Q: How does a small helical protein grip a surface crowded with arginines and lysines, with leucine, valine and alanine scattered among them? That is the problem posed by this site on a hemerythrin-like domain-containing protein from Neisseriaceae.

The target is: MKPLKRHPTLVPLSQEHHHTLALCTRILREPNANHQTDITAHFIDLEKHFLKEETLFAPLWDKLPDATLRQRFEHEHATLRQLFREAQFDDAQWNQTFATLLRDHARFEERELFEALAKYALPPIQAA

The starting 88-residue minibinder is: MTEEEAAELVEQFDDDLDEAEDRVIAYRAKGEASEEFINRLFDIVERLYAILGRLFAVYYGFGENVSEEELEAFERERAELERLLDAQ

Here is the predicted structure of the unmutated complex.
């Protein structure tokens, strides 16, 4: 069975995830380094990304058969916002926690959430 | 190549990169390799993410044809990463 094409509504969000994953790799490579400039600049875009997702997905949650997807989505958005508010850019533990959660969140959305949304909640992809 | 073929390759590359990064992180966690070797593996992972980001931007964001050179570069870098990990 060949992979499903990403739903067009979700494509811009997937593109944003790949920029995020690259940042997470840089942080995890050098967790003792101070990444403040990169993280702060990226978080401006990440907050916009979170708001787009929250707005887009709000009417879709009730269509999904697995309620744990919403619970994880909302929990991880809240946790990432809190981690940034309490940022300790010189602390390796903070860097590792933030980058690991952000990476795992992006992967969760790509592999689990977006697949479920395309299958159960978004309009079918129009055949050309 | 067709648009459908390009989309399938880009989607497959996304999965391949996730698996490759997980292998690098798991390998680092073993503590058996030098920092220099681990850094070499992460350099490749970072290049793979950069290539994939450009492929997504070209294909999904703007509706342009993906570069066969970028597809080949991704496969070359991934194969090198797998070769290094498999040699361990």
């Amino acid at each position: 069975m060949k992979p499903l094409k990403r739903h067009p509504t979700l494509v811009p969000l997937s593109q944003e995830h790949h920029h995020t994953l690259a940042l997470c790799t840089r942080i995890l490579r050098e967790p003792n380094a101070n990444h403040q400039t990169d993280i702060t600049a990226h978080f401006i875009d990440l907050e916009k990304h979170f708001l787009k997702e929250e707005t887009l997905f709000a009417p879709l949650w009730d269509k999904l058969p697995d309620a744990t997807l919403r619970q994880r989505f909302e929990h991880e958005h809240a946790t990432l916002r809190q981690l940034f508010r309490e940022a300790q850019f010189d602390d390796a533990q903070w860097n590792q926690t933030f980058a690991t959660l952000l990476r795992d969140h992006a992967r969760f959305e790509e592999r689990e959430l977006f697949e479920a949304l395309a299958k159960y909640a978004l309009p079918p992809i129009q055949a050309a | 190549m067709t648009e459908e073929e390009a989309a399938e390759l880009v989607e497959q590359f996304d999965d391949d990169l996730d698996e490759a990064e997980d292998r690098v992180i798991a390998y680092r966690a073993k503590g058996e390799a030098s920092e220099e070797f681990i850094n070499r593996l992460f350099d490749i992972v970072e290049r793979l993410y950069a290539i994939l980001g450009r492929l997504f931007a070209v294909y999904y964001g703007f509706g342009e044809n993906v570069s066969e050179e970028e597809l080949e570069a991704f496969e070359r870098e991934r194969a090198e990463l797998e070769r290094l990990l498999d040699a361990q």

A: It has to accommodate the charges while covering the nonpolar patches. Its first helix offers mostly acidic side chains, and its second several aromatic ones. Every structure and outcome here comes from prediction, with no affinity measured. Each variant mutates the baseline, meaning the best binder so far, and is compared with it.

Q: The binder's Arg28, in helix 1, hydrogen-bonds to the backbone of target Leu28, and Phe56, in helix 2, rests against target His18. What is the predicted effect on binding of Arg28 to Glu with Phe56 to Trp?

A: Negative. No reliable bound structure emerges, and either mutation could be responsible.

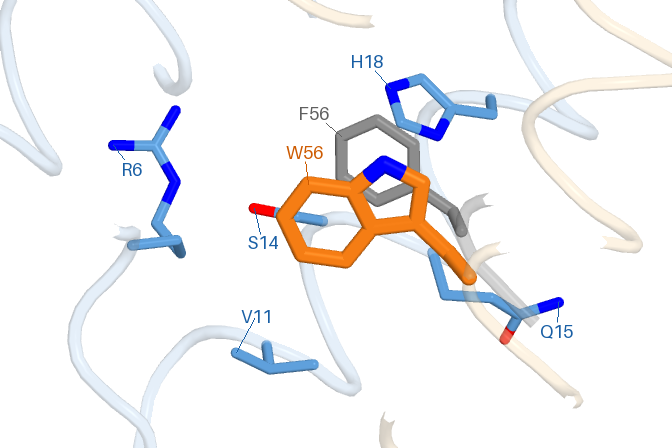
Phe56 to Trp near target Gln15 and His18, with the old side chain gray, the new one orange and target residues blue. Here and below, any dashes link polar atoms that lie close in one sampled model; the discussion ignores those that don't recur across predictions.

Q: Ala7 in helix 1 grazes target Lys5, and Val45 in helix 2 grazes target Thr25. Is Ala7 to Asp with Val45 to Asn predicted to bind more tightly than the baseline?

A: No, less tightly. Its placement is uncertain, so contacts cannot explain why.

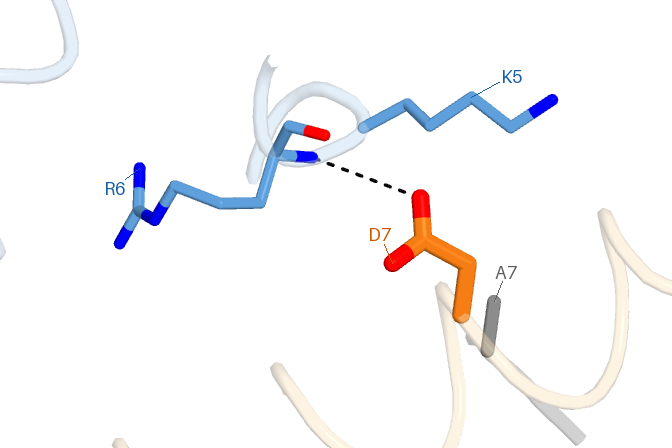
Ala7 to Asp near target Lys5 and Arg6.

Q: Asp43 in helix 2 forms a salt bridge with target Arg29. Is Asp43 to Tyr, with Val45 to Gln beside target Thr25, bad news for binding?

A: Yes, the prediction is bad news. There is no dependable pose, though removing a charge pair may contribute.

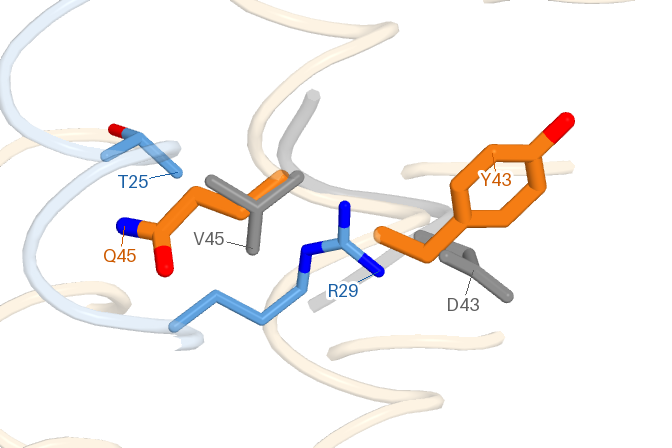
Asp43 to Tyr and Val45 to Gln near target Thr25 and Arg29.

Q: In helix 1, Asp15 skims target Arg111, while Glu21 hydrogen-bonds to target Thr25 and pairs with target Arg107. Following Asp15 to Leu and Glu21 to Lys, how does the binder compare?

A: It is predicted to bind worse, with no settled geometry. Losing acids and adding a base plausibly suits these arginines poorly.

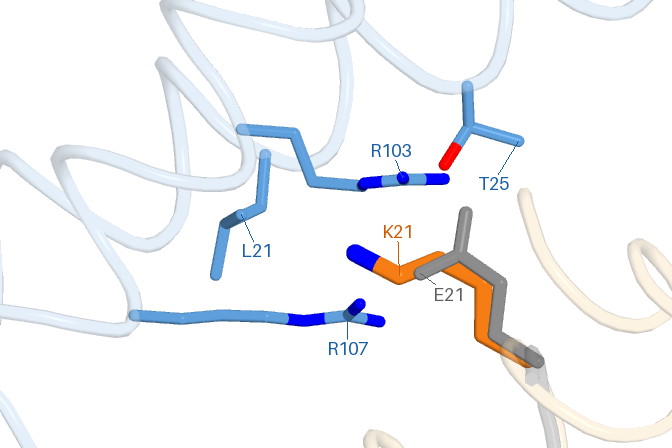
Glu21 to Lys near target Thr25, Arg103 and Arg107.

Q: Phe42 in helix 2 lies against target Thr25 and Arg29. Is binding enhanced by Phe42 to His?

A: No, predicted binding is diminished, and the complex is unresolved. The smaller, more polar ring probably covers that patch less well.

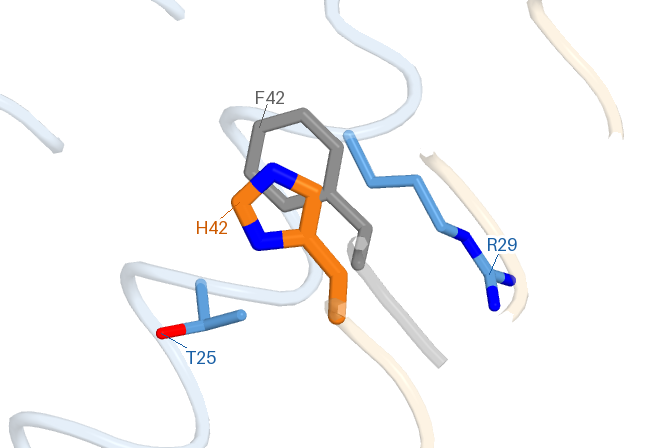
Phe42 to His near target Thr25 and Arg29.

Q: Predict the consequence for engagement of Glu21 to Arg alone, replacing the partner of target Thr25 and Arg107.

A: Probably weaker engagement. No trustworthy pose results, but repulsion from target Arg107 is a reasonable inference.

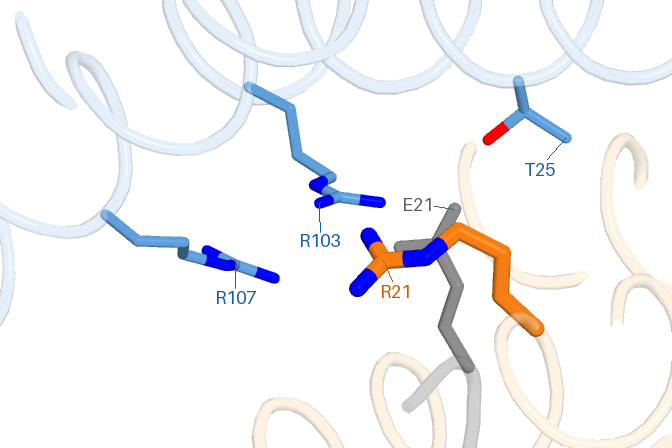
Glu21 to Arg near target Thr25, Arg103 and Arg107.

Q: Asp22 in helix 1 also pairs with target Arg107. What is the effect of Asp22 to Glu, with Arg28 to Phe at the bond to target Leu28?

A: Negative for predicted binding, with the placement unclear. A phenyl ring cannot donate that hydrogen bond, though the longer acid could also matter.

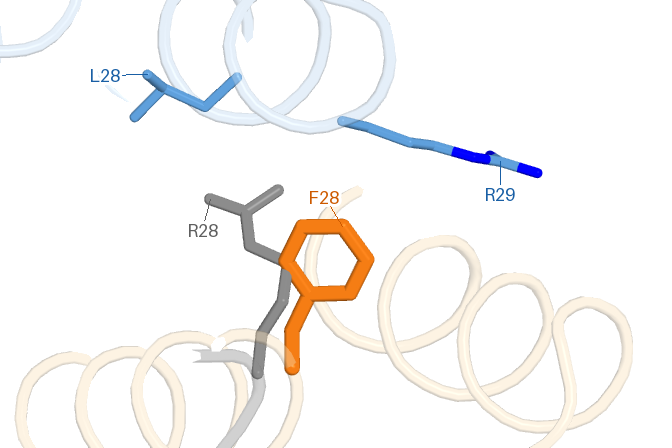
Arg28 to Phe near target Leu28 and Arg29.

Q: Does Phe56 to Trp alone, at the contact with target His18, give tighter binding?

A: No, looser binding is predicted, without a reliable structure. The larger ring may be hard to accommodate.

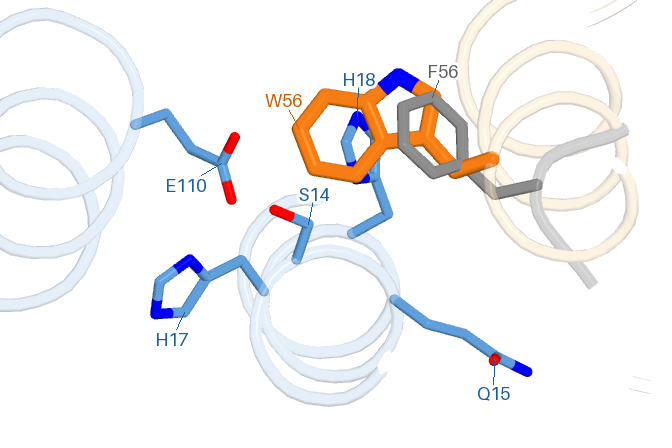
Phe56 to Trp, laid onto the baseline's pose, near target Ser14, Gln15 and His18.

Q: Is Phe42 to Asn, replacing the ring against target Thr25 and Arg29, bad news?

A: Yes, for predicted binding. The pose is uncertain, but histidine and asparagine together suggest this position needs a broad nonpolar surface.

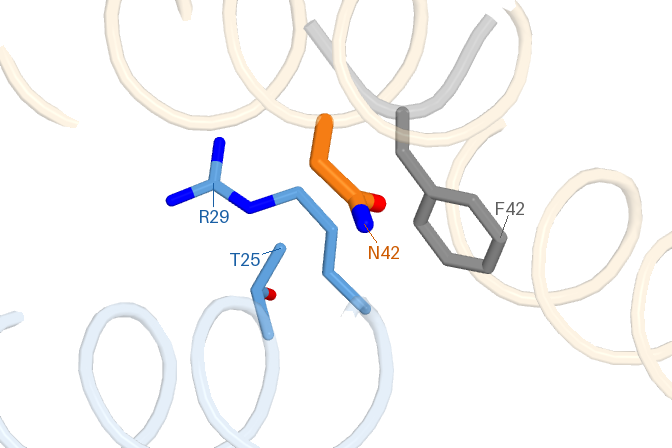
Phe42 to Asn near target Thr25 and Arg29.

Q: Glu11 in helix 1 brushes target Lys5 and Arg6, Arg28 bonds to target Leu28, and Tyr49 in helix 2 covers target Leu21 and Ala22. How does the binder compare following Glu11 to Ile, Arg28 to Leu and Tyr49 to Phe?

A: It is expected to bind worse, and has no clear pose. Each mutation removes a polar group, but their effects cannot be separated.

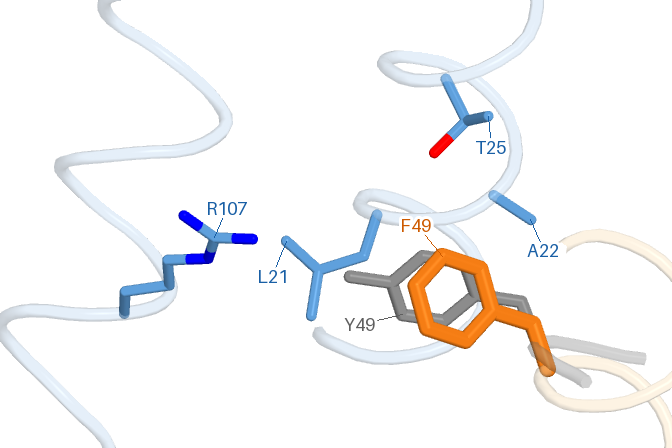
Tyr49 to Phe, laid onto the baseline's pose, near target Leu21 and Ala22.

Q: Asn39 in helix 2 just reaches target Arg29. Is binding enhanced by Asn39 to Lys?

A: Yes, predicted binding is greatly enhanced, and this becomes the baseline. Lys39 lies along target Arg29 and Glu30, with a backbone hydrogen bond to the former and a salt bridge to the latter. Those gains appear to outweigh the nearby like charge. Binder Phe42 also reaches target Leu28, while binder Glu46 loses its salt bridge to target Arg29 and settles against target Ala22.

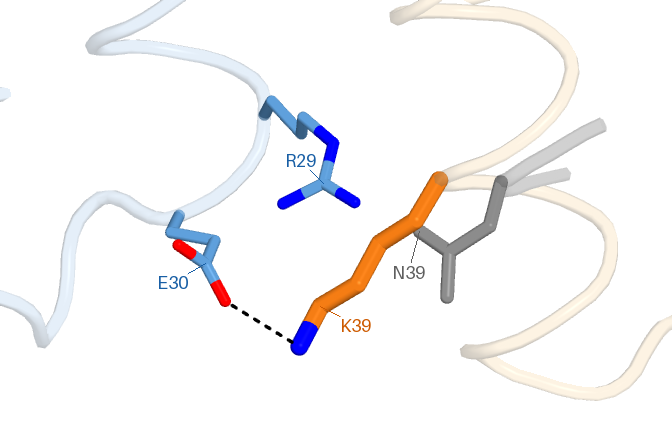
Asn39 to Lys near target Arg29 and Glu30.

Q: Glu4 in helix 1 leans on target Lys2, and Glu21 still bonds to target Thr25 and Arg107. Predict the consequence of Glu4 to Phe with Glu21 to Asn.

A: Probably stronger engagement, so both are carried forward. Phe4 only grazes target Lys2, and Asn21 only grazes target Thr25, Arg103 and Arg107. The gain may arise elsewhere: binder Phe56 now meets target Gln15, binder Phe62 meets target Val11, and binder Asp14 is no longer close to the like-charged target Glu110.

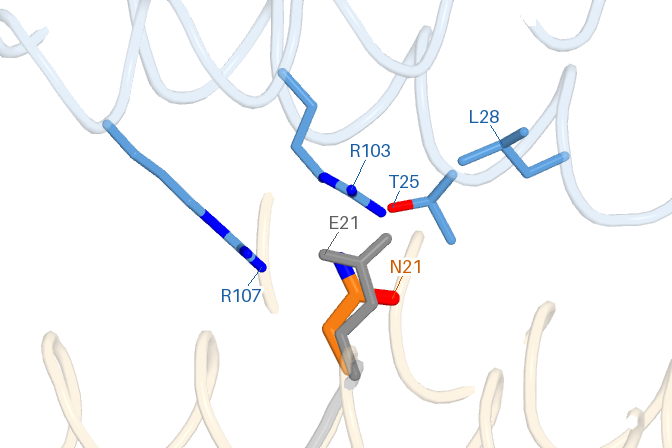
Glu21 to Asn near target Thr25, Arg103 and Arg107.

Q: Ile38 in helix 2 has no consistent target contact. What is the effect of Ile38 to Thr?

A: Strongly negative for predicted binding. Threonine makes no steady contact either, but binder Phe42 loses its packing against target Thr25. Isoleucine may support the fold that positions this helix.

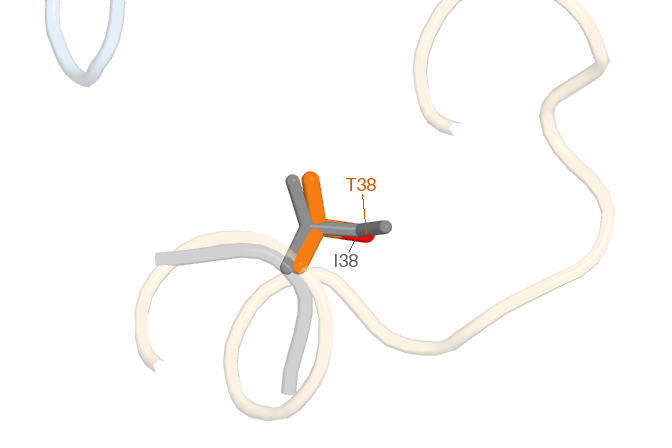
Ile38 to Thr, with no target residue close enough to draw.

Q: Val10 in helix 1 has no lasting target contact, while Leu52 in helix 2 touches target His18. Does Val10 to Met with Leu52 to Tyr bind more tightly?

A: No, far less tightly in the prediction, with no credible pose. Added bulk could disturb either the fold or the interface.

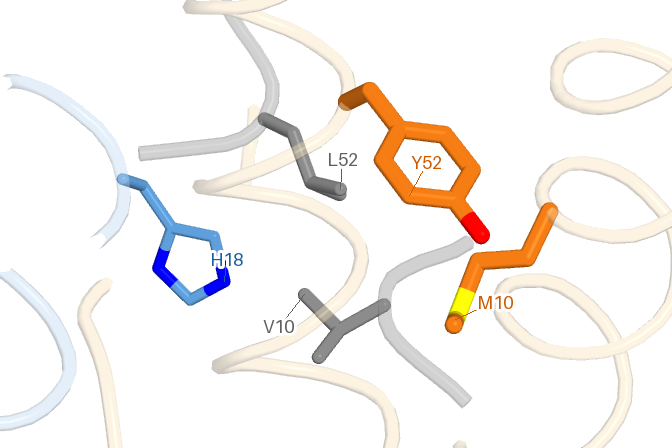
Leu52 to Tyr and Val10 to Met, shown with target His18.

Q: Val45 now sits against target Thr25. Is Val45 to Gln alone bad news?

A: No, neither good nor bad for predicted binding, and valine stays. Glutamine only skims target Thr25, while binder Asn21 gains hydrogen bonds to target Arg103 and Arg107, perhaps compensating. This casts suspicion on Asp43 to Tyr in the earlier pair, although the baseline differs.

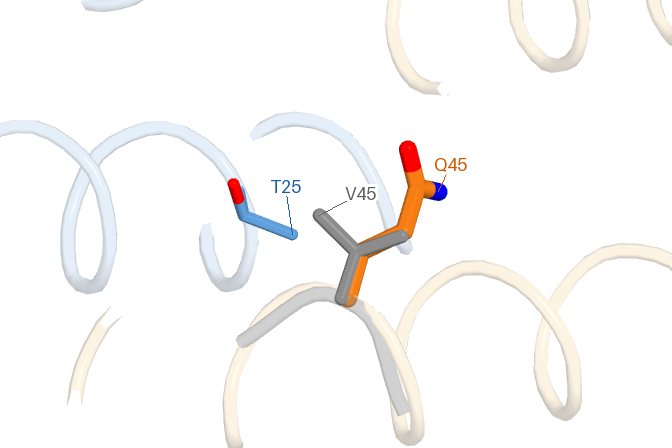
Val45 to Gln near target Thr25.

Q: Lys39 contacts target Arg29 and Glu30, and Phe56 now spans target Val11, Ser14, Gln15 and His18. Following Lys39 to Asp and Phe56 to Glu, how does the binder compare?

A: It is predicted to bind far worse. Asp39 forms a salt bridge with target Arg29, and Glu56 hydrogen-bonds to target His18. However, the bridge to target Glu30 disappears, and binder Phe42, Asp43 and Glu46 each lose some packing. The new polar contacts apparently cannot repay those losses.

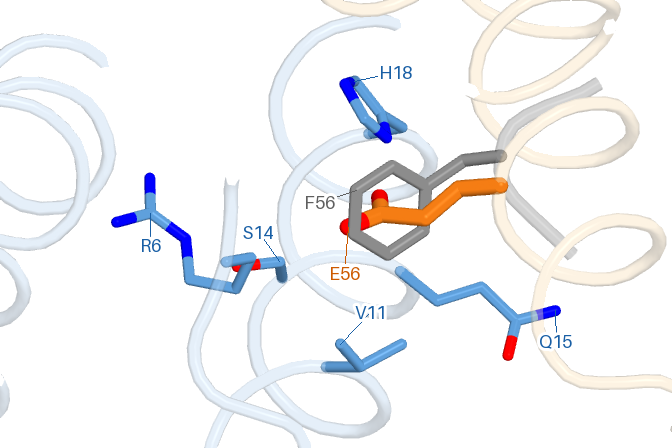
Phe56 to Glu near target Val11, Ser14 and His18.

Q: Arg28 now hydrogen-bonds to the backbone of target Leu28 and Arg29. Is binding enhanced by Arg28 to Met?

A: No, predicted binding is sharply diminished, with no dependable pose. Methionine is long and flexible but its side chain cannot donate hydrogen bonds, which likely explains the drop.

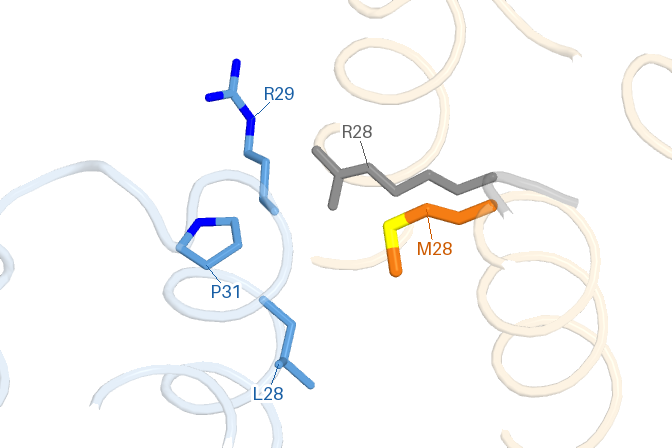
Arg28 to Met, laid onto the baseline's pose, near target Leu28, Arg29 and Pro31.

Q: Phe4 grazes target Lys2, Asn21 skims target Thr25, Arg103 and Arg107, and Phe56 covers the patch from target Val11 to His18. Predict the consequence of Phe4 to Glu, Asn21 to Glu and Phe56 to Leu.

A: Probably stronger engagement, making this the baseline. Glu4 brushes target Met1, Glu21 regains its bonds to target Thr25 and Arg107, and binder Asp15 pairs with target Arg111. Leu56 scarcely reaches target His18. Since two mutations are reversions, only Leu56 separates this design from the lower-ranked Asn39 to Lys baseline. The smaller side chain may let helix 1 seat better.

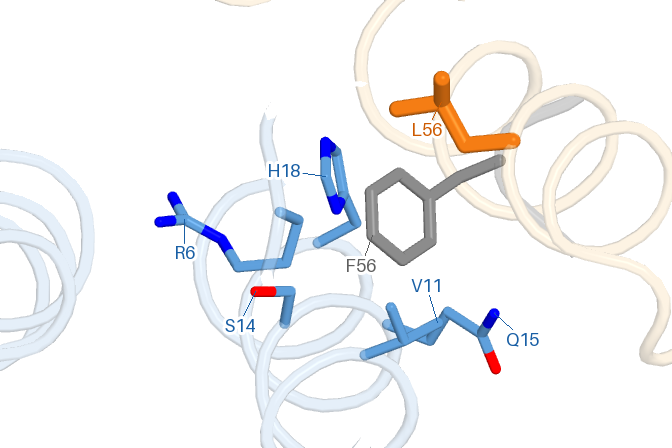
Phe56 to Leu near target Val11, Gln15 and His18.

Q: Asp15 now pairs with target Lys5 and Arg111, Val45 rests on target Thr25, and Gly53 in helix 2 skims target Gln15 and His18. What is the effect of Asp15 to Tyr, Val45 to Asn and Gly53 to Leu?

A: Strongly negative for predicted binding, and no reliable complex emerges. Lost salt bridges, poorer packing or crowding could each contribute.

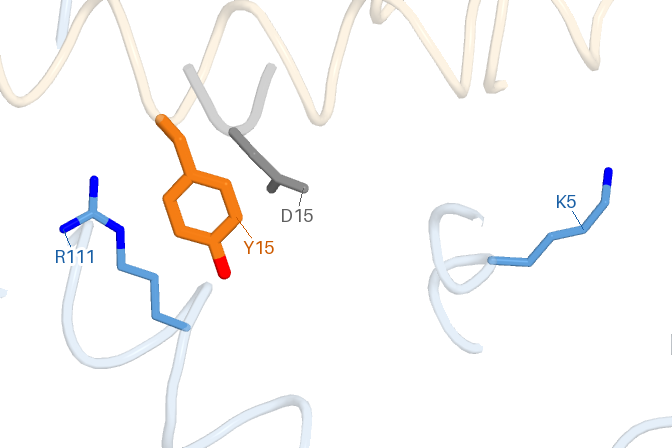
Asp15 to Tyr near target Lys5 and Arg111.

Q: Which design ranks best overall?

A: The one carrying Asn39 to Lys and Phe56 to Leu. It has a confidently modelled interface and is predicted to bind far better than the start.

Its sequence is: MTEEEAAELVEQFDDDLDEAEDRVIAYRAKGEASEEFIKRLFDIVERLYAILGRLLAVYYGFGENVSEEELEAFERERAELERLLDAQ

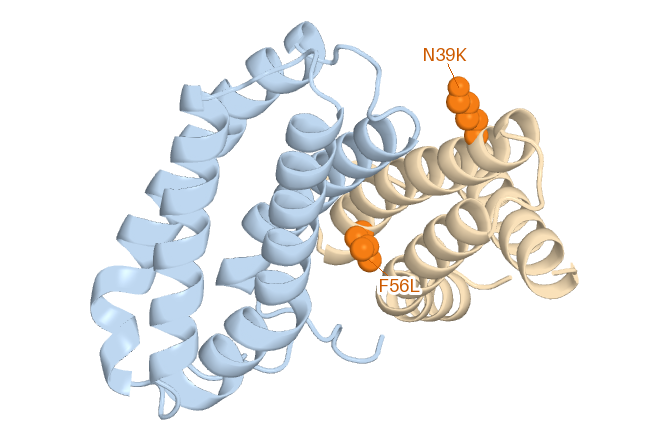
The whole final complex, with the target pale blue, the binder pale orange, and the changed side chains, Lys39 and Leu56, as orange spheres.

Q: What does this target want from a binder?

A: The predictions favor an acidic helix 1, where Glu8, Asp15, Asp18, Glu21 and Asp22 meet target Lys2, Lys5, Arg107 and Arg111. They also favor two basic binder residues: Arg28, bonding to the target backbone, and Lys39, pairing with target Glu30.

Along helix 2, the favored design combines packing with charge. Phe42 covers target Thr25, Leu28 and Arg29, Tyr49 covers target Leu21 and Ala22, and Asp43 and Glu46 pair with target Arg29 and Arg26. Farther along, binder Tyr60 and Phe62 lie against target Val11. Leucine is preferred at binder position 56 and isoleucine at 38, while 45 tolerates glutamine.

On the binder, the predictions argue against a positive charge at 21, smaller polar residues at 42, tryptophan at 56, threonine at 38, and losing the hydrogen-bond donor at 28.